Designing a nanobody against the copper chaperone CopZ

A glutamate on one strand of CopZ, a bacterial copper chaperone, sits in the middle of the site this nanobody covers. Around it lie a tryptophan on the neighboring strand, an acidic loop and part of a helix.

Target sequence: MRVRLQLAGMSCQHCVRAVTQALQGIAGVHAAEVSLEPQEAWVDYDPDQASLEAMRAAVEAEGYQVVAVDPVEG

Starting nanobody: QVQLQESGGGLVQAGGSLRLSCAAAGRTSSINAMGWFRQAPGKEREFVGTMGLTLGRTYYADSVKGRFIISRDNAKNTVYLQMNSLKPEDTAVYYCAAGDLITYDENYYDYWGQGTQVTVSS

Computed backbone of the complex, before any changes:
């Protein structure tokens, strides 16, 4: 499964690294690719192990926001 | 610590196509994005498009969306820019760039090629 998370609140390299590490640390996330511009993340995950709510919680715990979640075919 | 080599530039008529290549060598594990910028005579260098190297997500300037396609060959550490439906205003020196962040801002790209000239005649 692949999902796009639209993000807000990131302003620097540290922000991108923190979000990347937080998403990659979720059991069932295979890969995460976070961009500074546009502010978004693409996540490949196992839906039986990882949830969209876990992803949102991980991003918010780092101090940033998930402003939209867009499921994609993949 | 990363060396970039562009190739594939040249002269082409309006409406034509051209494919640029950018081969990366050195400590490529430290880069997360490879992208393309261009500079026309008398203008500032501008963003064309970039690719994230983990999932291959691509991002394009509005002026080239639908006409230019970035792709890659991971076995060769090479990124390509397929330029279709070329216009005279696409004439520029095209630069390959690599860096840690996926972004439109050239200041976040640490490694640059020497540039390759693309000339589109009407």
């Amino acid at each position: 499964m692949r999902v796009r998370l639209q993000l807000a609140g990131m302003s620097c390299q540290h922000c991108v690294r923190a979000v990347t590490q937080a998403l990659q640390g979720i059991a069932g996330v295979h890969a995460a690719e976070v961009s500074l511009e546009p502010q978004e993340a693409w996540v490949d995950y196992d839906p039986d192990q990882a949830s969209l709510e876990a992803m949102r919680a991980a991003v918010e715990a780092e101090g940033y926001q998930v402003v939209a979640v867009d499921p994609v075919e993949g | 610590q990363v060396q970039l080599q562009e190739s594939g530039g040249g002269l082409v008529q309006a409406g034509g196509s051209l494919r640029l290549s950018c081969a990366a060598a050195g400590r490529t594990s430290s880069i997360n994005a490879m992208g393309w910028f261009r500079q026309a005579p008398g203008k500032e260098r501008e963003f064309v498009g970039t690719m994230g190297l983990t999932l291959g997500r691509t991002y394009y300037a509005d002026s080239v969306k639908g006409r230019f396609i970035i792709s890659r060959d991971n076995a060769k550490n090479t990124v390509y820019l397929q330029m279709n439906s070329l216009k005279p205003e696409d004439t520029a020196v095209y630069y390959c760039a690599a860096g840690d962040l996926i972004t439109y801002d050239e200041n976040y790209y640490d490694y640059w090629g020497q540039g390759t000239q693309v000339t589109v005649s009407s």

Numbering runs sequentially along each chain, not by an antibody scheme. All structures and effects on binding here are computational judgments of a predicted interface, with nothing measured.

That glutamate is the target's E33. At the start, the nanobody's CDR2 loop wraps around it and reaches the target's W42, while CDR3 runs along target residues S35 to P38 and touches Q13 and V16 on the helix. Each step makes substitutions in the best nanobody so far, called the reference, and is compared with it.

Step 1. What does D to T at position 105 do? Result: The calculation favors it. The old CDR3 aspartate only grazes the target's E37, whereas threonine hydrogen-bonds to it through both backbone and side chain. Trading a negative charge for a hydroxyl plausibly suits a position next to a carboxylate. T105 joins the reference.

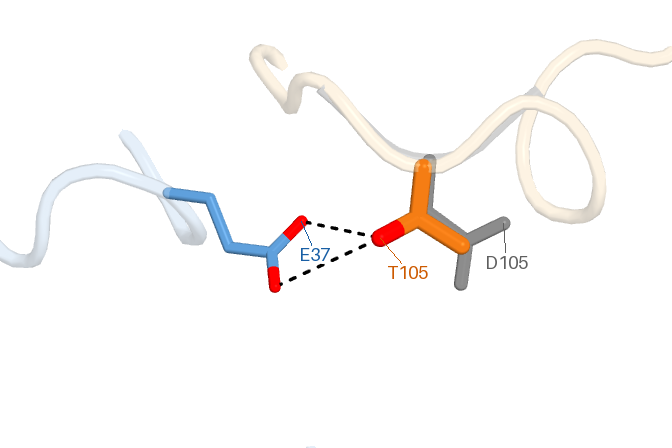
D to T at position 105 beside target E37, with the old side chain gray, the new one orange and target residues blue. Only one of the repeated predictions is pictured each time, with dashes for its possible hydrogen bonds; only those that persist from model to model count as bonds in the text.

Step 2. How does the isomer swap I to L at position 102 fare? Result: It scores below the reference. Leucine still rests against the target's E33 and S35, but its backbone loses hydrogen bonds to S35 and E37, keeping the pairing with L36. New contacts from the nanobody's Y59 and L101 do not compensate. Isoleucine's branch near the backbone may help hold this stretch of CDR3 extended, and I102 stays.

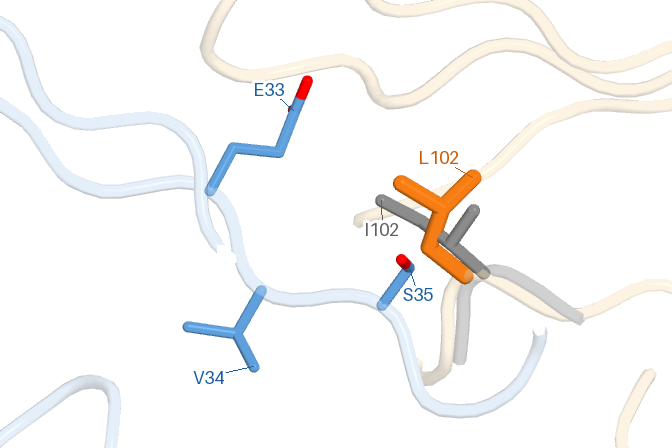
I to L at position 102, with target E33, V34 and S35.

Step 3. What about L to Y at position 101, Y to R at 104 and T to D at 105 together? Result: The trio is strongly disfavored. Y101 keeps the helix contacts and adds a hydrogen bond to the target's R17. However, nanobody positions 102 through 105 all lose their hydrogen bonds to the target's E37. Undoing step 1 probably contributes, though the three effects cannot be separated. None is kept.

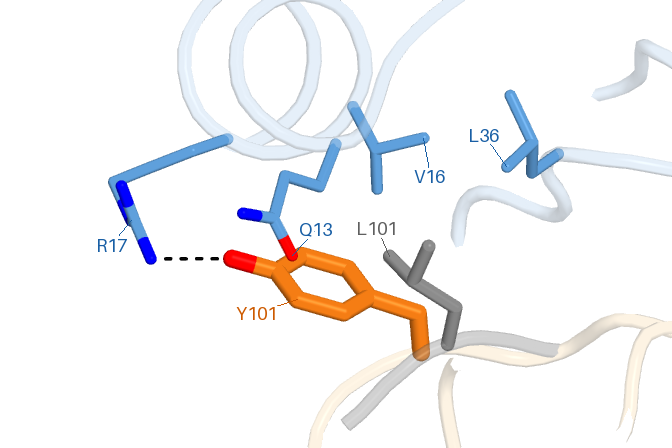
L to Y at position 101, with target Q13, V16, R17 and L36.

Step 4. What happens with Y to F at position 104? Result: The calculation rates it about level with the reference. Phenylalanine preserves the backbone hydrogen bond and packing with the target's E37, and also touches P38. The tyrosine hydroxyl therefore seems dispensable, although the reference retains Y104.

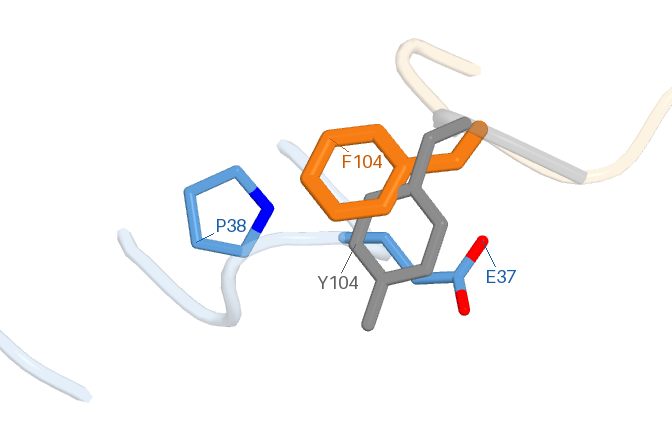
Y to F at position 104, with target E37 and P38.

Step 5. How do G to N at position 56, I to R at 102 and T to H at 103 behave as a set? Result: They score far below the reference, and the model cannot place the nanobody reliably. The set replaces a CDR2 glycine, the isoleucine lying against the target's E33 and S35, and a threonine bonded to E37. With no dependable structure, the cause remains open, and all three are dropped.

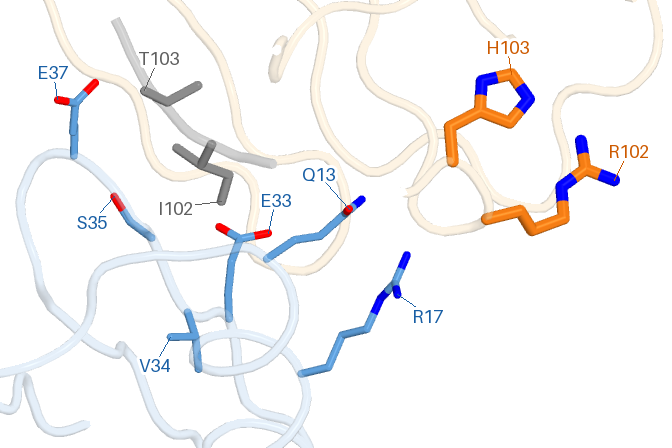
I to R at position 102 and T to H at 103, laid onto the reference pose near target E33, S35 and E37.

Step 6. What follows from G to A at position 52, L to N at 55 and Y to R at 104? Result: The calculation heavily disfavors the combination and finds no trustworthy binding arrangement. In the reference, L55 covers the target's A31, E33 and W42, a patch that polar asparagine may suit poorly. The other two substitutions, beside the target's E33 and E37, could matter just as much. The reference stands.

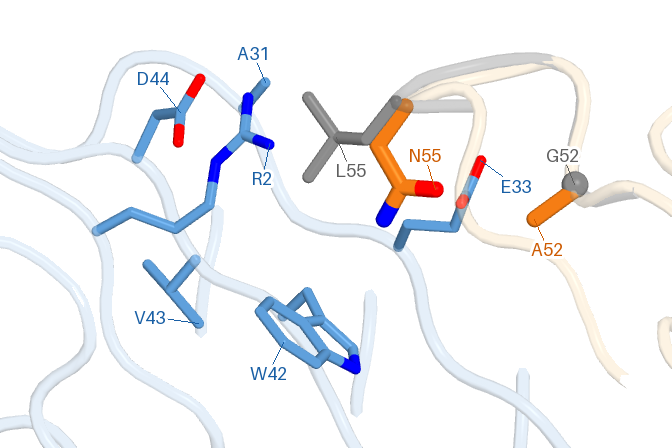
L to N at position 55 and G to A at 52, laid onto the reference pose near target A31, E33 and W42.

Step 7. Where do T to A at position 54, L to I at 55 and Y to S at 104 lead? Result: This design lands far below the reference and is set aside. A54 keeps its contacts with the target's E33, and I55 extends its reach to V43 and D44. Meanwhile, S104 nearly leaves the target's E37, and the nanobody's I102 loses its backbone pairing with L36 and E37. The loosened CDR3 is a plausible cause, but no single substitution can be blamed.

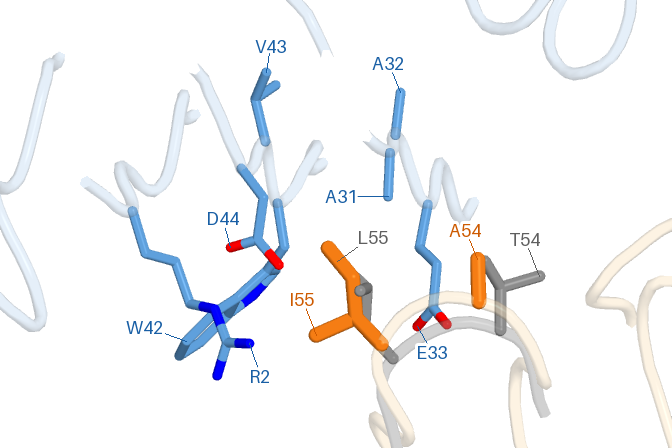
L to I at position 55 and T to A at 54, with target A31, E33, W42, V43 and D44.

Step 8. What is the effect of G to Y at position 52, I to M at 102 and Y to D at 108? Result: They are strongly disfavored. The nanobody shifts on the target, with Y52 lying against the target's E33 and hydrogen-bonding to the V34 backbone. M102 gives up the backbone pairing with the target's L36 and E37, and D108 no longer touches L36. A new salt bridge from nanobody R57 to target E40 does not rescue the design, so nothing carries forward.

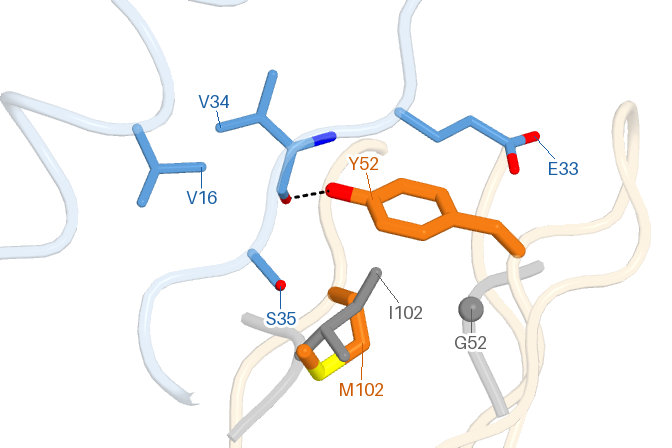
I to M at position 102 and G to Y at 52, with target V16, E33, V34 and S35.

Step 9. How does L to V at position 101 compare? Result: Valine scores above the reference. It touches the same helix residues as leucine, the target's Q13 and V16, so the contacts alone do not explain the gain. A shorter, less flexible hydrophobic side chain may simply fit there more easily. The reference now carries V101 and T105.

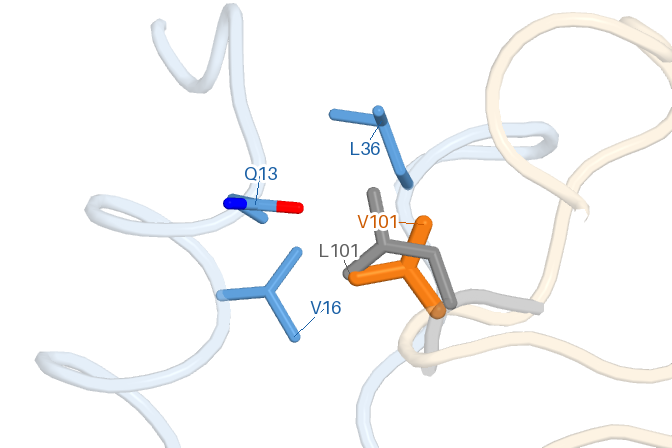
L to V at position 101, with target Q13, V16 and L36.

Step 10. What comes of T to I at position 54, I to F at 102 and T to S at 103? Result: The calculation puts them far below the reference. I54 and S103 keep their predecessors' contacts, but F102 loses its packing against the target's E33 and its backbone bonds to S35 and E37. The nanobody's Y59 also lets go of target E40, which pairs with nanobody R57 instead. Poor accommodation of the ring at 102 would fit step 2, but is not tested alone. The set is discarded.

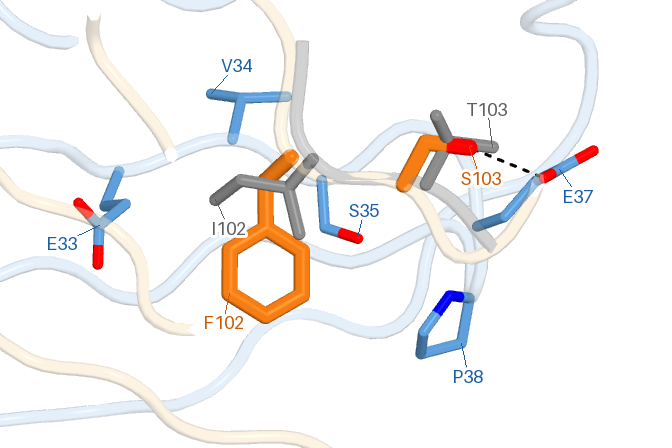
I to F at position 102 and T to S at 103, with target E33, V34, S35, E37 and P38.

Step 11. What does Y to S at position 104 do by itself? Result: It is disfavored. Serine forms a side-chain hydrogen bond to the target's E37, but the ring's packing disappears, along with the backbone bonds from nanobody positions 104 and 105. Covering this glutamate appears to be worth more than offering it another hydroxyl. Y104 remains.

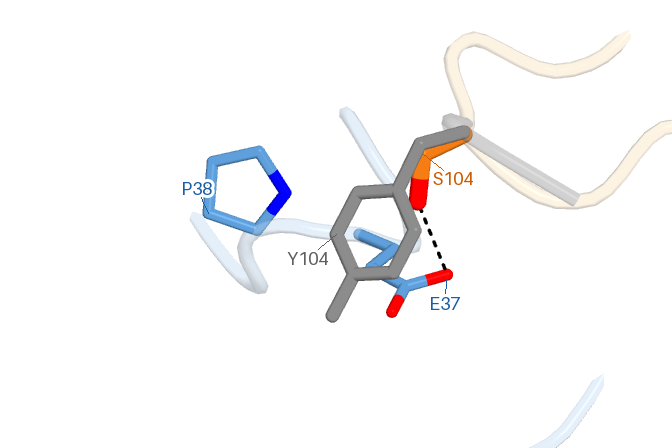
Y to S at position 104, with target E37 and P38.

Step 12. Does N to D at position 107 matter? Result: The calculation sees essentially no difference. Neither side chain at this CDR3 position makes lasting contact with the target, which may be why the added charge is tolerated. The reference is unchanged.

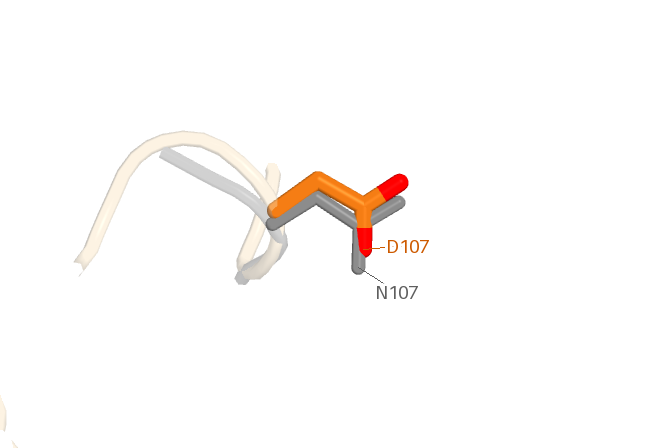
N to D at position 107, with no target residue near enough to draw.

Step 13. What happens with G to S at position 52? Result: Serine scores far below the reference. It presses against the target's E33 and hydrogen-bonds to it, where glycine hardly makes contact. Yet the backbones of nanobody L53 and R57 lose their bonds to E33, and I102 loses its bond to target S35. The side chain seems to intrude on the space in which CDR2 holds the glutamate. G52 stays.

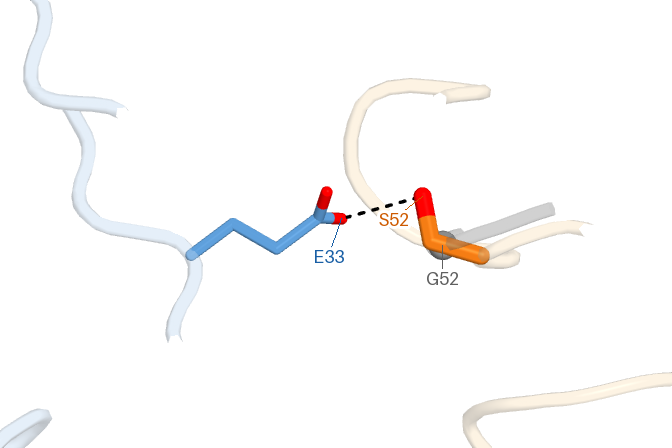
G to S at position 52, with target E33.

Step 14. And G to A at position 52, on its own? Result: Alanine is disfavored too, though less severely than serine. Its methyl group meets the target's E33, and the nanobody's T54 gains a hydrogen bond to that residue, but the backbone bond from nanobody R57 is lost. Even the smallest addition apparently disturbs the fit, so glycine is retained.

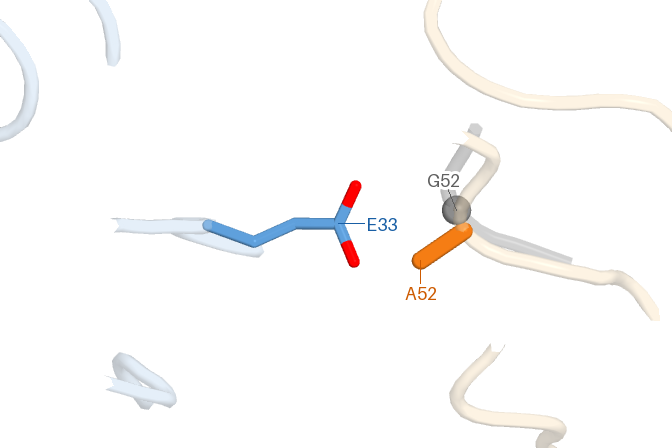
G to A at position 52, with target E33.

Step 15. How does Y to I at position 104 fare? Result: It falls below the reference and is not adopted. Isoleucine still packs against the target's E37 and pairs with its backbone, but the nanobody's I102 and T103 lose their hydrogen bonds to that residue. Taken with the phenylalanine and serine results, this suggests that a flat aromatic ring supports the loop better than hydrophobicity alone.

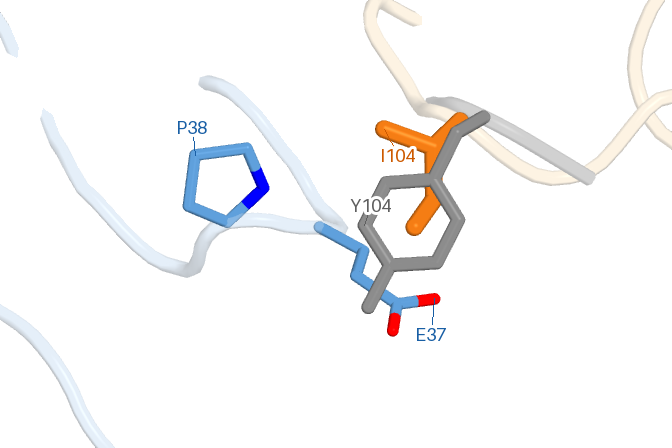
Y to I at position 104, with target E37 and P38.

Step 16. What is the effect of T to D at position 54? Result: The calculation strongly disfavors it. Aspartate keeps the same backbone bond and packing with the target's E33, so no lost contact accounts for the drop. The likely explanation is repulsion between two carboxylates held close together. The reference keeps T54.

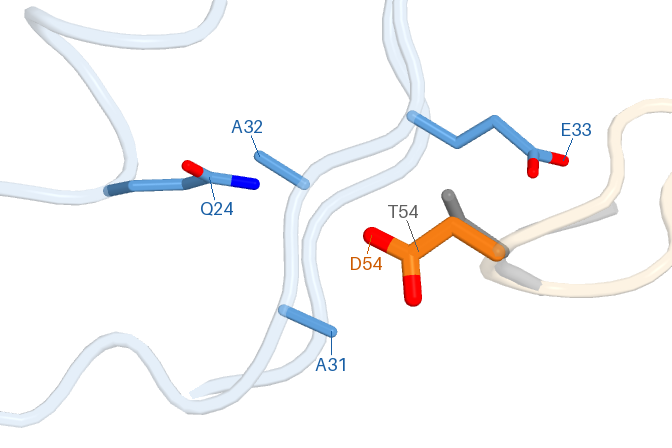
T to D at position 54, with target Q24, A31, A32 and E33.

Step 17. What about L to W at position 55, T to V at 103 and T to I at 105? Result: The design scores far below the reference, and its position on the target is uncertain. Both threonines lose the hydroxyls that bond to the target's E37, while a bulky ring replaces the leucine beside target W42. Either kind of change could be responsible, and none is kept.

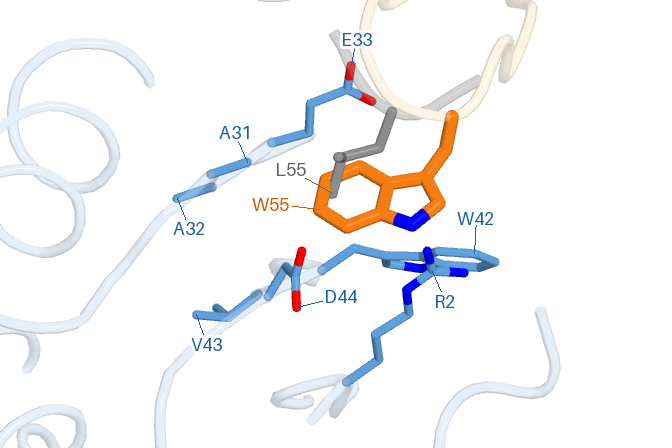
L to W at position 55, with target A31, E33, W42 and nearby residues.

Step 18. What do N to D at position 32, G to A at 99 and N to D at 107 do together? Result: The calculation favors them, and all three enter the reference. None of these positions, in CDR1 and CDR3, touches the target steadily before or after. Elsewhere, nanobody V101 gains contact with target L36 and nanobody Y108 with target Q13, while I102 loses its backbone bond to target S35. An indirect effect on loop shape is possible. Since D107 alone was neutral, the gain probably needs D32, A99 or some combination.

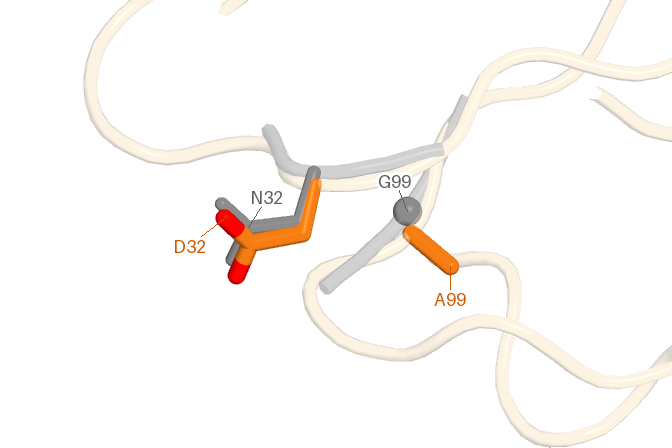
N to D at position 32 and G to A at 99, with no target residue near enough to draw.

Step 19. How does T to V at position 54 compare? Result: It scores about even with the reference. Valine, similar in shape to threonine, keeps the backbone bond and packing with the target's E33, and the bond from nanobody I102 to target S35 returns. The hydroxyl looks unnecessary, which supports charge as the problem in step 16. T54 is left in place.

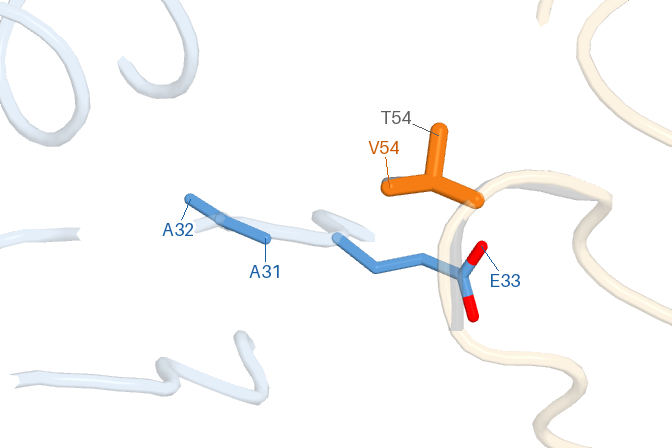
T to V at position 54, with target A31, A32 and E33.

The best design overall is the one from step 18, carrying D32, A99, V101, T105 and D107. It scores far above the starting nanobody, and its interface is predicted with confidence.

Final nanobody: QVQLQESGGGLVQAGGSLRLSCAAAGRTSSIDAMGWFRQAPGKEREFVGTMGLTLGRTYYADSVKGRFIISRDNAKNTVYLQMNSLKPEDTAVYYCAAADVITYTEDYYDYWGQGTQVTVSS

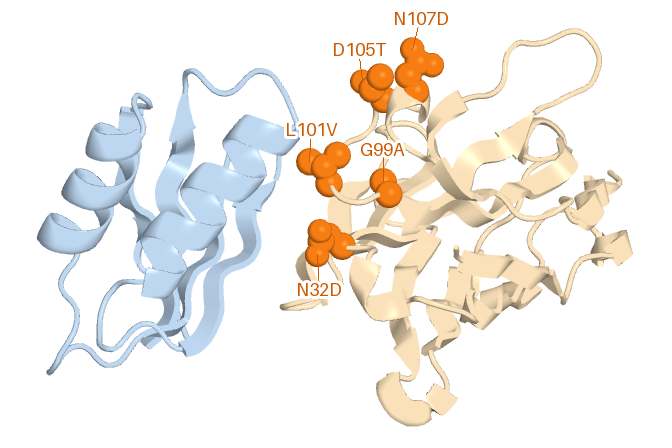
The final complex, with CopZ pale blue, the nanobody pale orange and side chains that differ from the start as orange spheres.

So what does CopZ want from a binder? The predictions favor a close fit around two of its glutamates. Target E33 is held by the CDR2 backbone at positions 53, 54, 55 and 57, which works best with glycine at 52 and a small uncharged residue, threonine or valine, at 54. Nearby, nanobody L55 and R57 rest on target W42, and Y59 meets target P38 and E40, though none of those three nanobody positions was varied alone.

Target E37 is the anchor for CDR3. Here the predictions favor isoleucine at 102, whose backbone pairs with target L36 and E37, an aromatic ring at 104, and threonine at 105, with T103 supplying a further hydrogen bond. Against the target's helix, valine at 101 is preferred to leucine, and nanobody Y108 covers target Q13 and L36.

The calculations argue against adding a side chain at 52, placing a negative charge at 54 or 105, or giving up the ring at 104. A new side-chain hydrogen bond tends to be a poor trade when it displaces the backbone bonds already holding these glutamates.